# Reading an acidic helix: nanobody design against a winged helix-turn-helix regulator

At the centre of this site sits a helical glutamate to which three binder residues hydrogen-bond in the starting model. It belongs to a winged helix-turn-helix transcriptional regulator from Nitrospirota, a member of a family best known for binding DNA. The binder is a nanobody, which meets the target with three loops, CDR1, CDR2 and CDR3.

Target sequence: MTRQRNHDLEDQVYRLHADICQTLANSKRLKIINILREKEVSAAEILSILQVPKANLSQHMTVLRQKGIVVARREGNTVCYRLARPKILKAFDLMREVLFEVLEEQQRLLKEYGKKKK

Starting nanobody sequence: QVQLVESGGGLVQAGDSLRLSCAASGRTSSIGYVAWFRQAPGKEREFVAAISSISGRTYYADSVRGRFTISKDNAKNTVNLRMNSLKSEDTAIYYCAAQLPDSVYGYRAEEGYAYWGQGTQVTVSS

This is the structural model for those sequences.
């Protein structure tokens, strides 16, 4: 009983954890999070930076809002967004750091392989 | 918005040690990497070492690995480069630089560094 319940809770936690990671597994949504880094930004400004159709941005913002990553605020005819949990930027930045460590190692290995010339 | 000031350069003999400091001021809360680059006369500026303000991880050029140590003093808001076993080929102007965390460049690429100090001369005589 207790072992099975701990396995069930652990499985549920990993599934929820995977769900929030999956929300971040999109280049446009990562860009949106970075656009919102310093301040609240209007939907129009986000559109001009991303250069995507309005419906596409709306779909991404719906996902981010539903997962509690961004908050929307209506001001007249304008919709503005901000990060609900700015701590998400620490995750973004660490993932970017890991990415560049991987890329730098790959570049180093390619240079060493080229020098050997088989 | 971020000012970097290097200190600690000078003339030393081969085999000596030297410690460079980089004092950061201004809006330092938005820094990702802090790095040292160097430029010898007639050569391109090259990467020496970097430290992540996010993770504290350190990175070194192969030519200095094992001899140089980069560290951060959070209390003094400084980044230090301790240079041991100095060689004549280490002679250069040493620059401190800071990169924003959302740069599209890695820690080695000088193009990713938005803020630069004026440089400090290190000269190693034989």
């Amino acid at each position: 009983m207790t072992r099975q319940r701990n396995h069930d809770l652990e499985d549920q936690v990993y599934r929820l954890h995977a769900d929030i990671c999956q929300t971040l597994a999109n280049s446009k949504r990562l860009k949106i999070i970075n656009i919102l880094r310093e301040k609240e930004v209007s939907a129009a400004e986000i559109l001009s930076i991303l250069q995507v159709p309005k419906a596409n941005l709306s779909q991404h913002m719906t996902v981010l809002r539903q997962k509690g990553i961004v908050v929307a605020r209506r001001e007249g005819n304008t919709v503005c967004y901000r990060l609900a949990r700015p701590k998400i930027l620490k995750a973004f930045d660490l993932m970017r750091e890991v990415l560049f460590e991987v890329l730098e190692e790959q570049q180093r290995l390619l240079k060493e392989y080229g020098k050997k010339k088989k | 918005q971020v000012q970097l000031v290097e200190s600690g350069g000078g003339l030393v003999q081969a085999g000596d040690s030297l410690r460079l400091s980089c004092a950061a001021s201004g809006r330092t809360s938005s820094i990702g990497y802090v790095a040292w680059f160097r430029q010898a006369p007639g050569k391109e500026r090259e990467f020496v070492a970097a430290i992540s303000s996010i993770s504290g991880r350190t990175y070194y050029a192969d030519s200095v690995r094992g001899r140089f140590t980069i560290s951060k003093d959070n209390a003094k808001n400084t980044v230090n480069l301790r240079m041991n076993s100095l060689k004549s080929e280490d002679t250069a102007i040493y620059y401190c630089a800071a990169q924003l965390p959302d740069s599209v460049y890695g820690y080695r690429a000088e193009e990713g560094y938005a803020y630069w100090g004026q440089g400090t001369q290190v000269t190693v005589s034989s």

Residues are numbered sequentially along each chain, not by an antibody scheme. The structures and the effects on binding described here are all a prediction model's plausible estimates; none has been measured.

The central glutamate is target Glu97. Binder Ser52, Ser55 and Tyr59, all in CDR2, hydrogen-bond to it. Nearby, target Glu101 and Glu104 add negative charge, Asp93 and Leu94 meet binder Ile54, and Asn34 and Arg96 meet CDR3. Binder Arg57 and Arg108 form salt bridges with Glu101 and Glu104. Each candidate below changes the current baseline, which starts as the sequence above.

## Ser30Asn

The mutation Ser30Asn, in CDR1, is predicted to be harmless, ranking level with the baseline. Ser30 has only slight contact with target Glu38, in a loop; Asn30 hydrogen-bonds to it. The extra polar contact brings no visible gain, and the contacts don't say why. The baseline keeps Ser30.

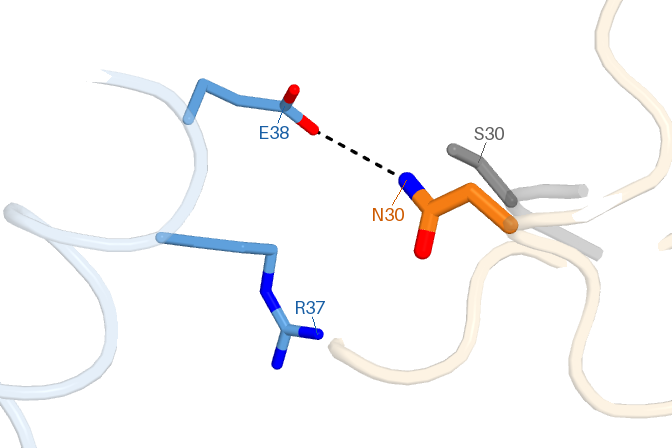
Ser30Asn in CDR1, shown with target Arg37 and Glu38; the old side chain is gray, the new one orange and the target's residues blue. Dashes in these pictures mark polar contacts in a single prediction; the text goes by what most predictions agree on, which may be fewer bonds.

## Tyr33Trp/Ser52Asp

Tyr33Trp in CDR1 and Ser52Asp in CDR2 together make the candidate far less likely to bind, by the model. Ser52 hydrogen-bonds to target Glu97, while Tyr33 makes only slight contact with it. The model no longer places the changed interface with confidence, so there are no new contacts to read. Asp52 would bring a negative charge towards a glutamate, a likely problem, but the bulkier Trp33 may contribute too. Neither mutation is kept.

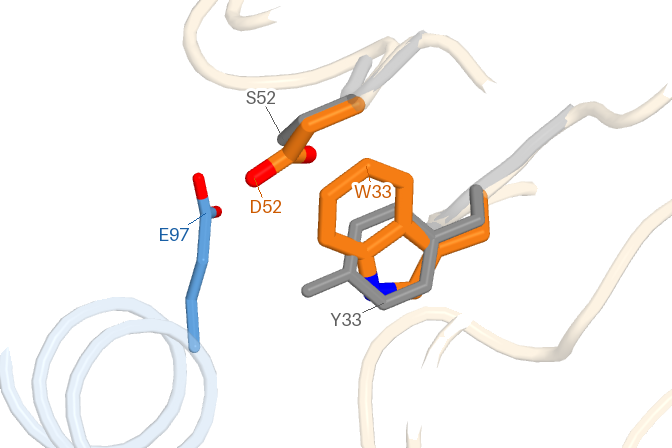
Tyr33Trp and Ser52Asp beside target Glu97, with the variant laid onto the earlier design's pose.

## Tyr107Ile

With Tyr107Ile, in CDR3, computed binding goes up, and Ile107 enters the baseline. Tyr107 packs against target Glu104; Ile107 instead hydrogen-bonds to it through its backbone. Elsewhere, binder Tyr33 now packs against Glu97 and hydrogen-bonds to it. The smaller side chain may let the loops settle closer to the helix, though that is an inference.

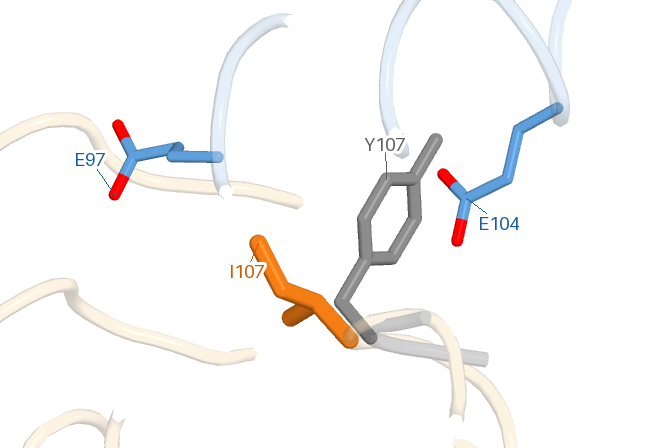
Tyr107Ile in CDR3, with target Glu97 and Glu104.

## Val104Gly/Ile107Thr

Val104Gly and Ile107Thr, both in CDR3, rank worse than the baseline as a pair. Thr107 keeps the backbone hydrogen bond to target Glu104, and position 104 still makes only slight contact with Arg96 and Phe100. What disappears is the pair of backbone hydrogen bonds from binder Asp102 and Ser103 to Arg96. That loss may explain the drop, but the two mutations can't be separated. Val104 and Ile107 stay.

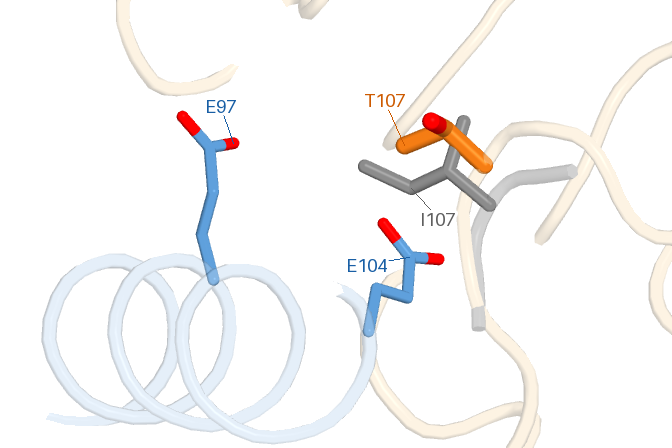
Ile107Thr in CDR3, with target Glu97 and Glu104.

## Asp102Tyr

Asp102Tyr, in CDR3, is predicted to be harmful. Asp102 hydrogen-bonds to target Asn34 and packs against it, while its backbone hydrogen-bonds to Arg96. Tyr102 keeps the packing and the backbone bond but loses the hydrogen bond to Asn34. Losing that polar contact, along with a negative charge close to Arg96, is a reasonable suspect. Asp102 remains in the baseline.

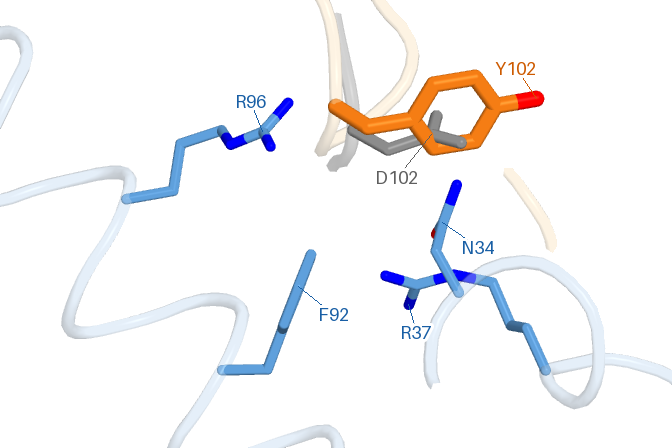
Asp102Tyr in CDR3, with target Asn34, Arg37, Phe92 and Arg96.

## Tyr59Arg/Arg108Pro

For Tyr59Arg in CDR2 with Arg108Pro in CDR3, the modelled interaction gets much weaker. Tyr59 hydrogen-bonds to target Glu97 and Glu101 and packs against Glu101; Arg108 has slight contact with Glu104. The model finds no trustworthy arrangement for the replacements. Arg59 has a charge that ought to suit glutamates, so charge alone evidently doesn't rescue the pair. Proline's cost can't be told apart from the loss of tyrosine, and both original residues stay.

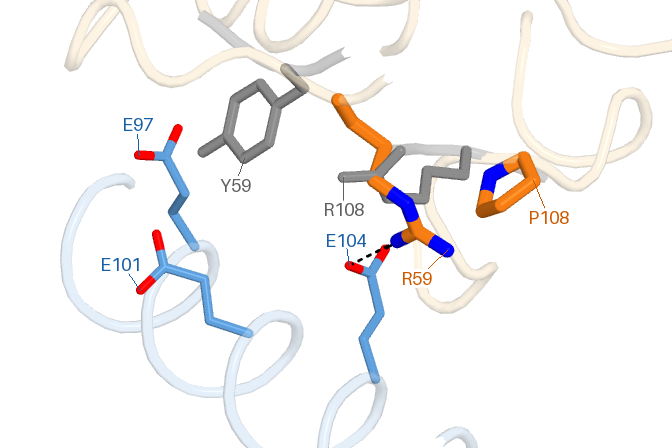
Tyr59Arg and Arg108Pro, with target Glu97, Glu101 and Glu104.

## Ser30Met

Ser30Met, back in CDR1, leaves the ranking essentially where it was. Met30 has no lasting contact with the target, whereas Ser30 touches Glu38 lightly. Binder Arg27 picks up a salt bridge with Glu38 in this model, a sensible pairing of charges, yet computed binding doesn't move. The baseline again keeps Ser30.

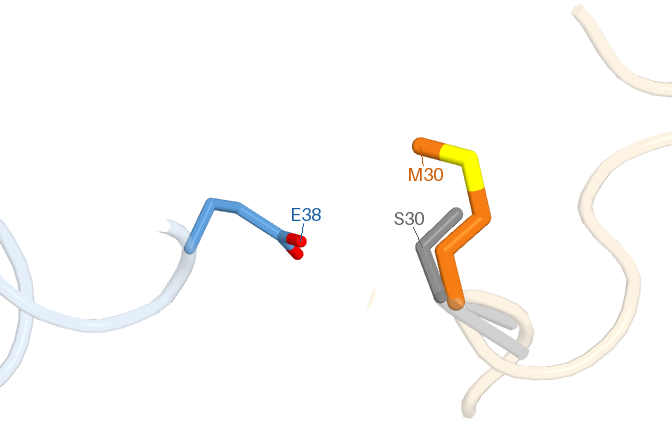
Ser30Met in CDR1, with target Glu38.

## Ser52Thr/Tyr59Ile

Together, Ser52Thr and Tyr59Ile, both in CDR2, rank far worse. The baseline's Ser52 and Tyr59 both hydrogen-bond to target Glu97, and Tyr59 also bonds to and packs against Glu101. No dependable pose emerges for the variant. Isoleucine can't offer a side-chain hydrogen bond to these glutamates, which probably hurts; the share owed to Thr52 is unknown. Neither mutation is carried forward.

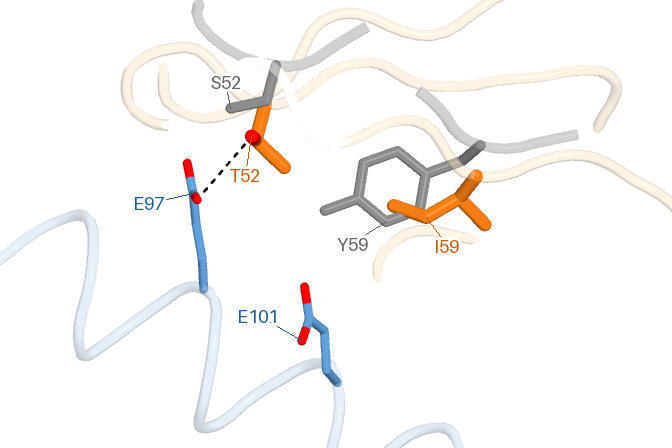
Ser52Thr and Tyr59Ile in CDR2, with target Glu97 and Glu101.

## Asp102Tyr/Ser103Gly

Adding Ser103Gly to Asp102Tyr gives a candidate on a par with the baseline. Tyr102 packs against target Asn34 and Arg37, and both changed residues keep their backbone hydrogen bonds to Arg96. Asp102Tyr ranks worse alone on this same baseline, so Gly103 seems to offset its cost, perhaps because a smaller neighbour leaves the tyrosine more room. With no gain, Asp102 and Ser103 remain.

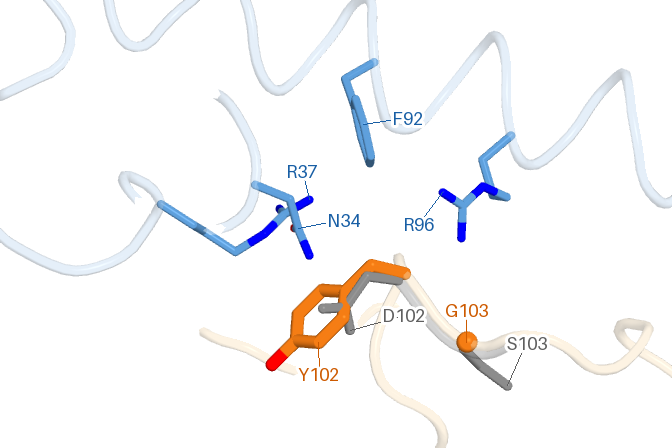
Asp102Tyr and Ser103Gly in CDR3, with target Asn34, Arg37, Phe92 and Arg96.

## Tyr33Leu/Arg57Ser

Tyr33Leu in CDR1 and Arg57Ser in CDR2 make no real difference to computed binding. That is surprising on contacts alone: Tyr33 loses its hydrogen bond to target Glu97 and Arg57 loses its salt bridge with Glu101, leaving only slight contact with Glu97 at both positions. The pair appears tolerable, though one mutation could be masking the other. Tyr33 and Arg57 stay in place.

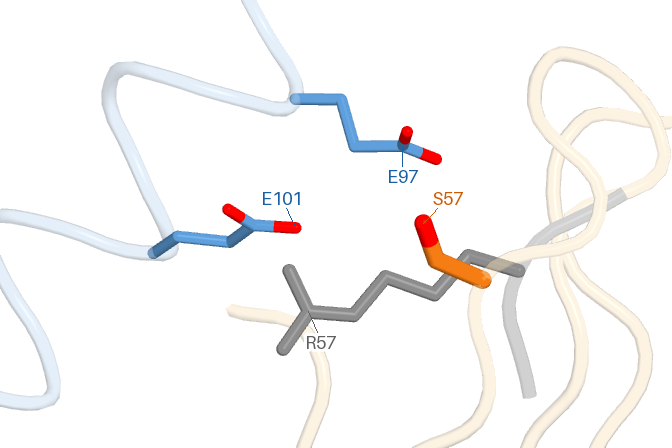
Arg57Ser in CDR2, with target Glu97 and Glu101.

## Ser55Thr

Ser55Thr, in CDR2, makes the candidate far less likely to bind, by the model. Ser55 hydrogen-bonds to target Glu97; with Thr55 the model loses confidence in the interface. Threonine keeps the hydroxyl group and adds only a methyl, so the likeliest problem is size. This is a single mutation, so the drop belongs to it. Ser55 stays.

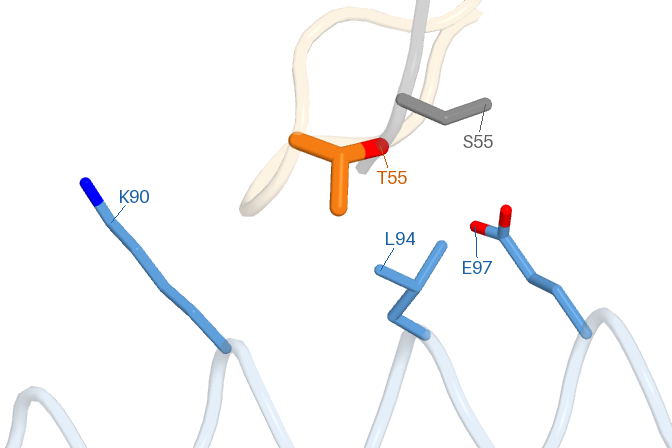
Ser55Thr in CDR2, with target Lys90, Leu94 and Glu97.

## Arg57Ala/Asp102Gly

Arg57Ala in CDR2 with Asp102Gly in CDR3 ranks better, and both mutations join the baseline. On paper the pair gives contacts away: Arg57's salt bridge with target Glu101 and Asp102's hydrogen bond to Asn34 both vanish. Gly102 does keep its backbone hydrogen bond to Arg96. The contacts don't explain the improvement, and neither mutation can claim it alone.

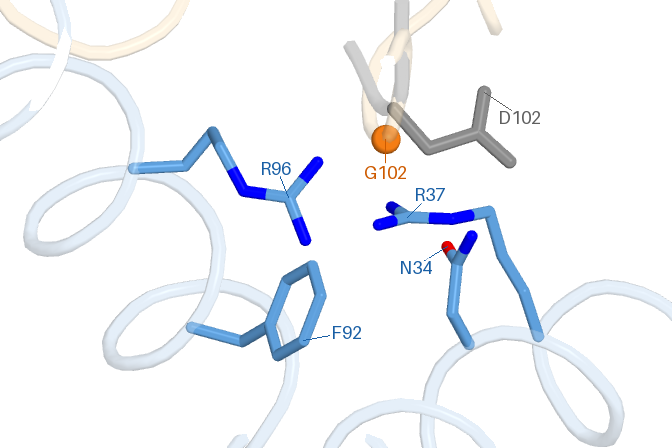
Asp102Gly in CDR3, with target Asn34, Arg37, Phe92 and Arg96.

## Gly102Tyr

Putting tyrosine at 102 in the new baseline, as Gly102Tyr, sends computed binding down. Tyr102 packs against target Asn34, Phe92 and Arg96, but the backbone hydrogen bond to Arg96 is gone. More side-chain contact evidently doesn't make up the difference; the lost backbone bond may be the reason. Gly102 remains.

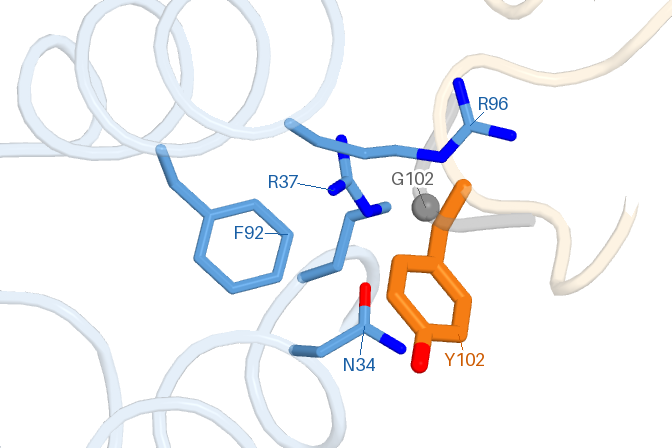
Gly102Tyr in CDR3, with target Asn34, Arg37, Phe92 and Arg96.

## Ser52Gly

Ser52Gly, in CDR2, is predicted to be very harmful. Ser52's hydrogen bond to target Glu97 goes, and so do those from Tyr33 to Glu97 and from Tyr59 to Glu97 and Glu101. New hydrogen bonds from binder Ser53 to Glu97, and packing of Tyr33 on Phe100, don't compensate. Glycine has no side chain to offer Glu97, and that missing polar group is the probable root. Ser52 is retained.

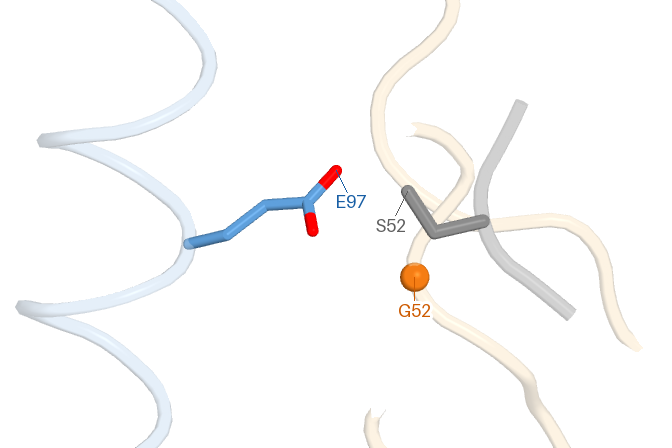
Ser52Gly in CDR2, with target Glu97.

## Gln99Arg/Gly102Tyr

Gln99Arg with Gly102Tyr, both in CDR3, is more likely to bind than the baseline, by the model, and both mutations are kept. Tyr102 packs against target Asn34 and Arg37 and holds the backbone hydrogen bond to Arg96, while binder Ile107 now packs on Phe100. Tyr59 loses its bond to Glu97 but not the one to Glu101. Since Gly102Tyr alone ranks worse on this same baseline, Arg99 makes the difference here. It touches Phe100 only slightly, so its positive charge near an acidic surface is a tentative explanation.

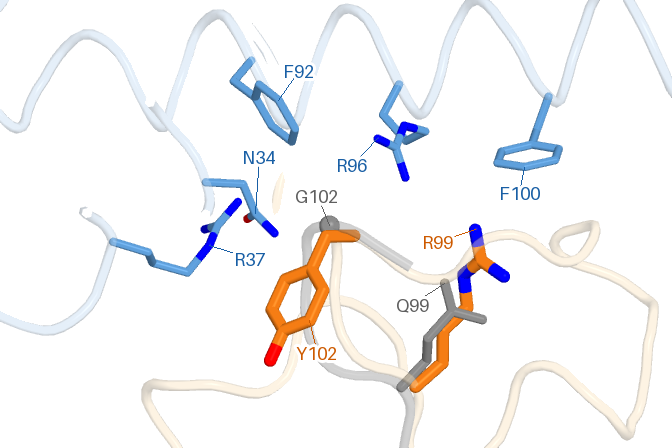
Gln99Arg and Gly102Tyr in CDR3, with target Asn34, Arg37, Phe92, Arg96 and Phe100.

## Arg99Lys/Pro101Ile

Arg99Lys and Pro101Ile, in CDR3, weaken the modelled interaction. Lys99 keeps the positive charge and the slight contact with target Phe100. Ile101 packs against Arg37, where Pro101 packs against Asp93. Tyr102 also stops packing on Asn34, and Ser103 loses its backbone hydrogen bond to Arg96; Arg108 packing on Glu104 doesn't offset this. A disturbed loop is a fair inference, but the blame can't be divided. Arg99 and Pro101 stay.

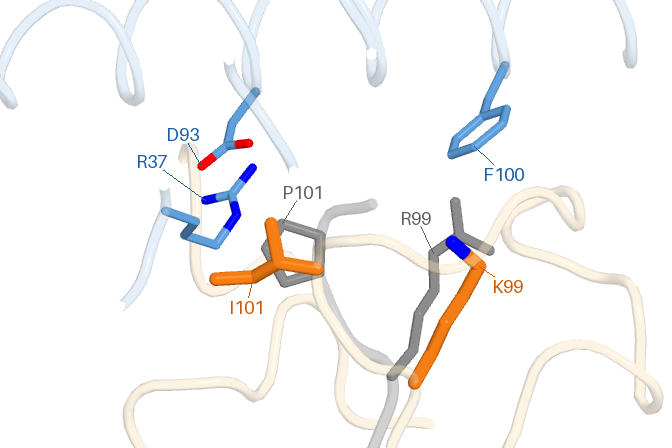
Arg99Lys and Pro101Ile in CDR3, with target Arg37, Asp93 and Phe100.

## Ile107Leu/Arg108Ser

Ile107Leu and Arg108Ser, neighbours in CDR3, are predicted to be harmful together. Leu107 keeps both the packing on target Phe100 and the backbone hydrogen bond to Glu104. Ser108 keeps its own backbone bond to Glu104 but not Arg108's salt bridge. The lost charge pairing is the visible difference, though Leu107 can't be cleared. Both baseline residues remain.

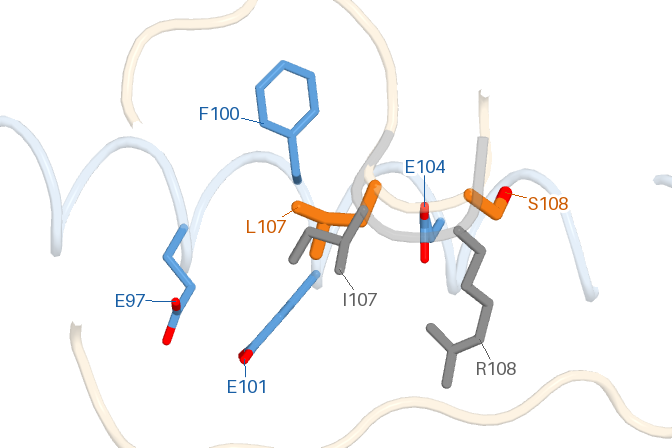
Ile107Leu and Arg108Ser in CDR3, with target Glu97, Phe100, Glu101 and Glu104.

## Tyr59Gln/Tyr102Glu

Tyr59Gln in CDR2 and Tyr102Glu in CDR3 leave the candidate ranking far worse. Tyr59 hydrogen-bonds to and packs against target Glu101; Tyr102 packs on Asn34 and Arg37. The model can't settle on a reliable interface for the replacements. Both swaps remove an aromatic ring, which may matter, but their effects remain entangled. Neither is adopted.

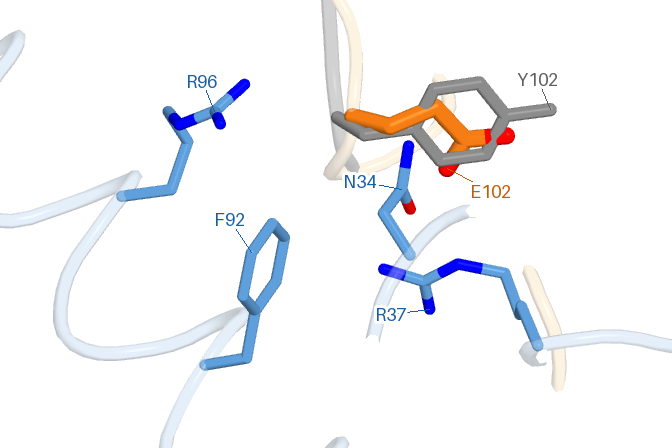
Tyr102Glu in CDR3, with target Asn34, Arg37, Phe92 and Arg96.

## The final design

The overall best is the baseline reached with Gln99Arg/Gly102Tyr. Relative to the start it carries Arg57Ala, Gln99Arg, Asp102Tyr and Tyr107Ile, and it ranks far better. The model is moderately confident in its interface.

Final nanobody sequence: QVQLVESGGGLVQAGDSLRLSCAASGRTSSIGYVAWFRQAPGKEREFVAAISSISGATYYADSVRGRFTISKDNAKNTVNLRMNSLKSEDTAIYYCAARLPYSVYGIRAEEGYAYWGQGTQVTVSS

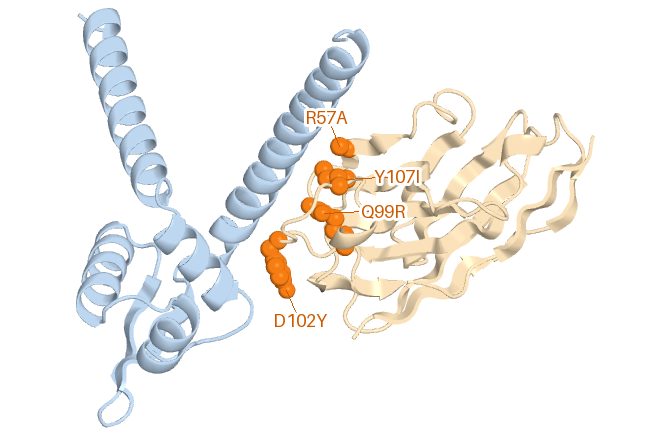
The whole final complex, with the target pale blue, the binder pale orange and the side chains that differ from the start as orange spheres.

## What this target wants from a binder

The predictions favor small, polar CDR2 residues facing Glu97. Serine at 52 and 55 is the clearest case: Ser52Gly and Ser55Thr each do great damage alone. They also favor tyrosine at 59, which can bond to and pack against Glu101. Arginine, isoleucine and glutamine there all accompany large drops, though always beside a second mutation.

In CDR3, the predictions favor isoleucine at 107. Tyrosine does worse there, while threonine and leucine are tested only in losing pairs. Arg108 looks worth keeping for its salt bridge with Glu104, again on paired evidence. Position 102 depends on its surroundings: tyrosine fails alone in two baselines, but succeeds with Arg99. Backbone hydrogen bonds from 102 and 103 to Arg96 seem worth preserving, although keeping them doesn't guarantee a gain.

Other positions are more forgiving. Ser30 tolerates asparagine or methionine, and Arg57 appears dispensable in pairs despite its salt bridge. What to avoid, then, is extra bulk at Ser55, loss of the side chain at Ser52, and the habit of counting contacts as if each were worth the same.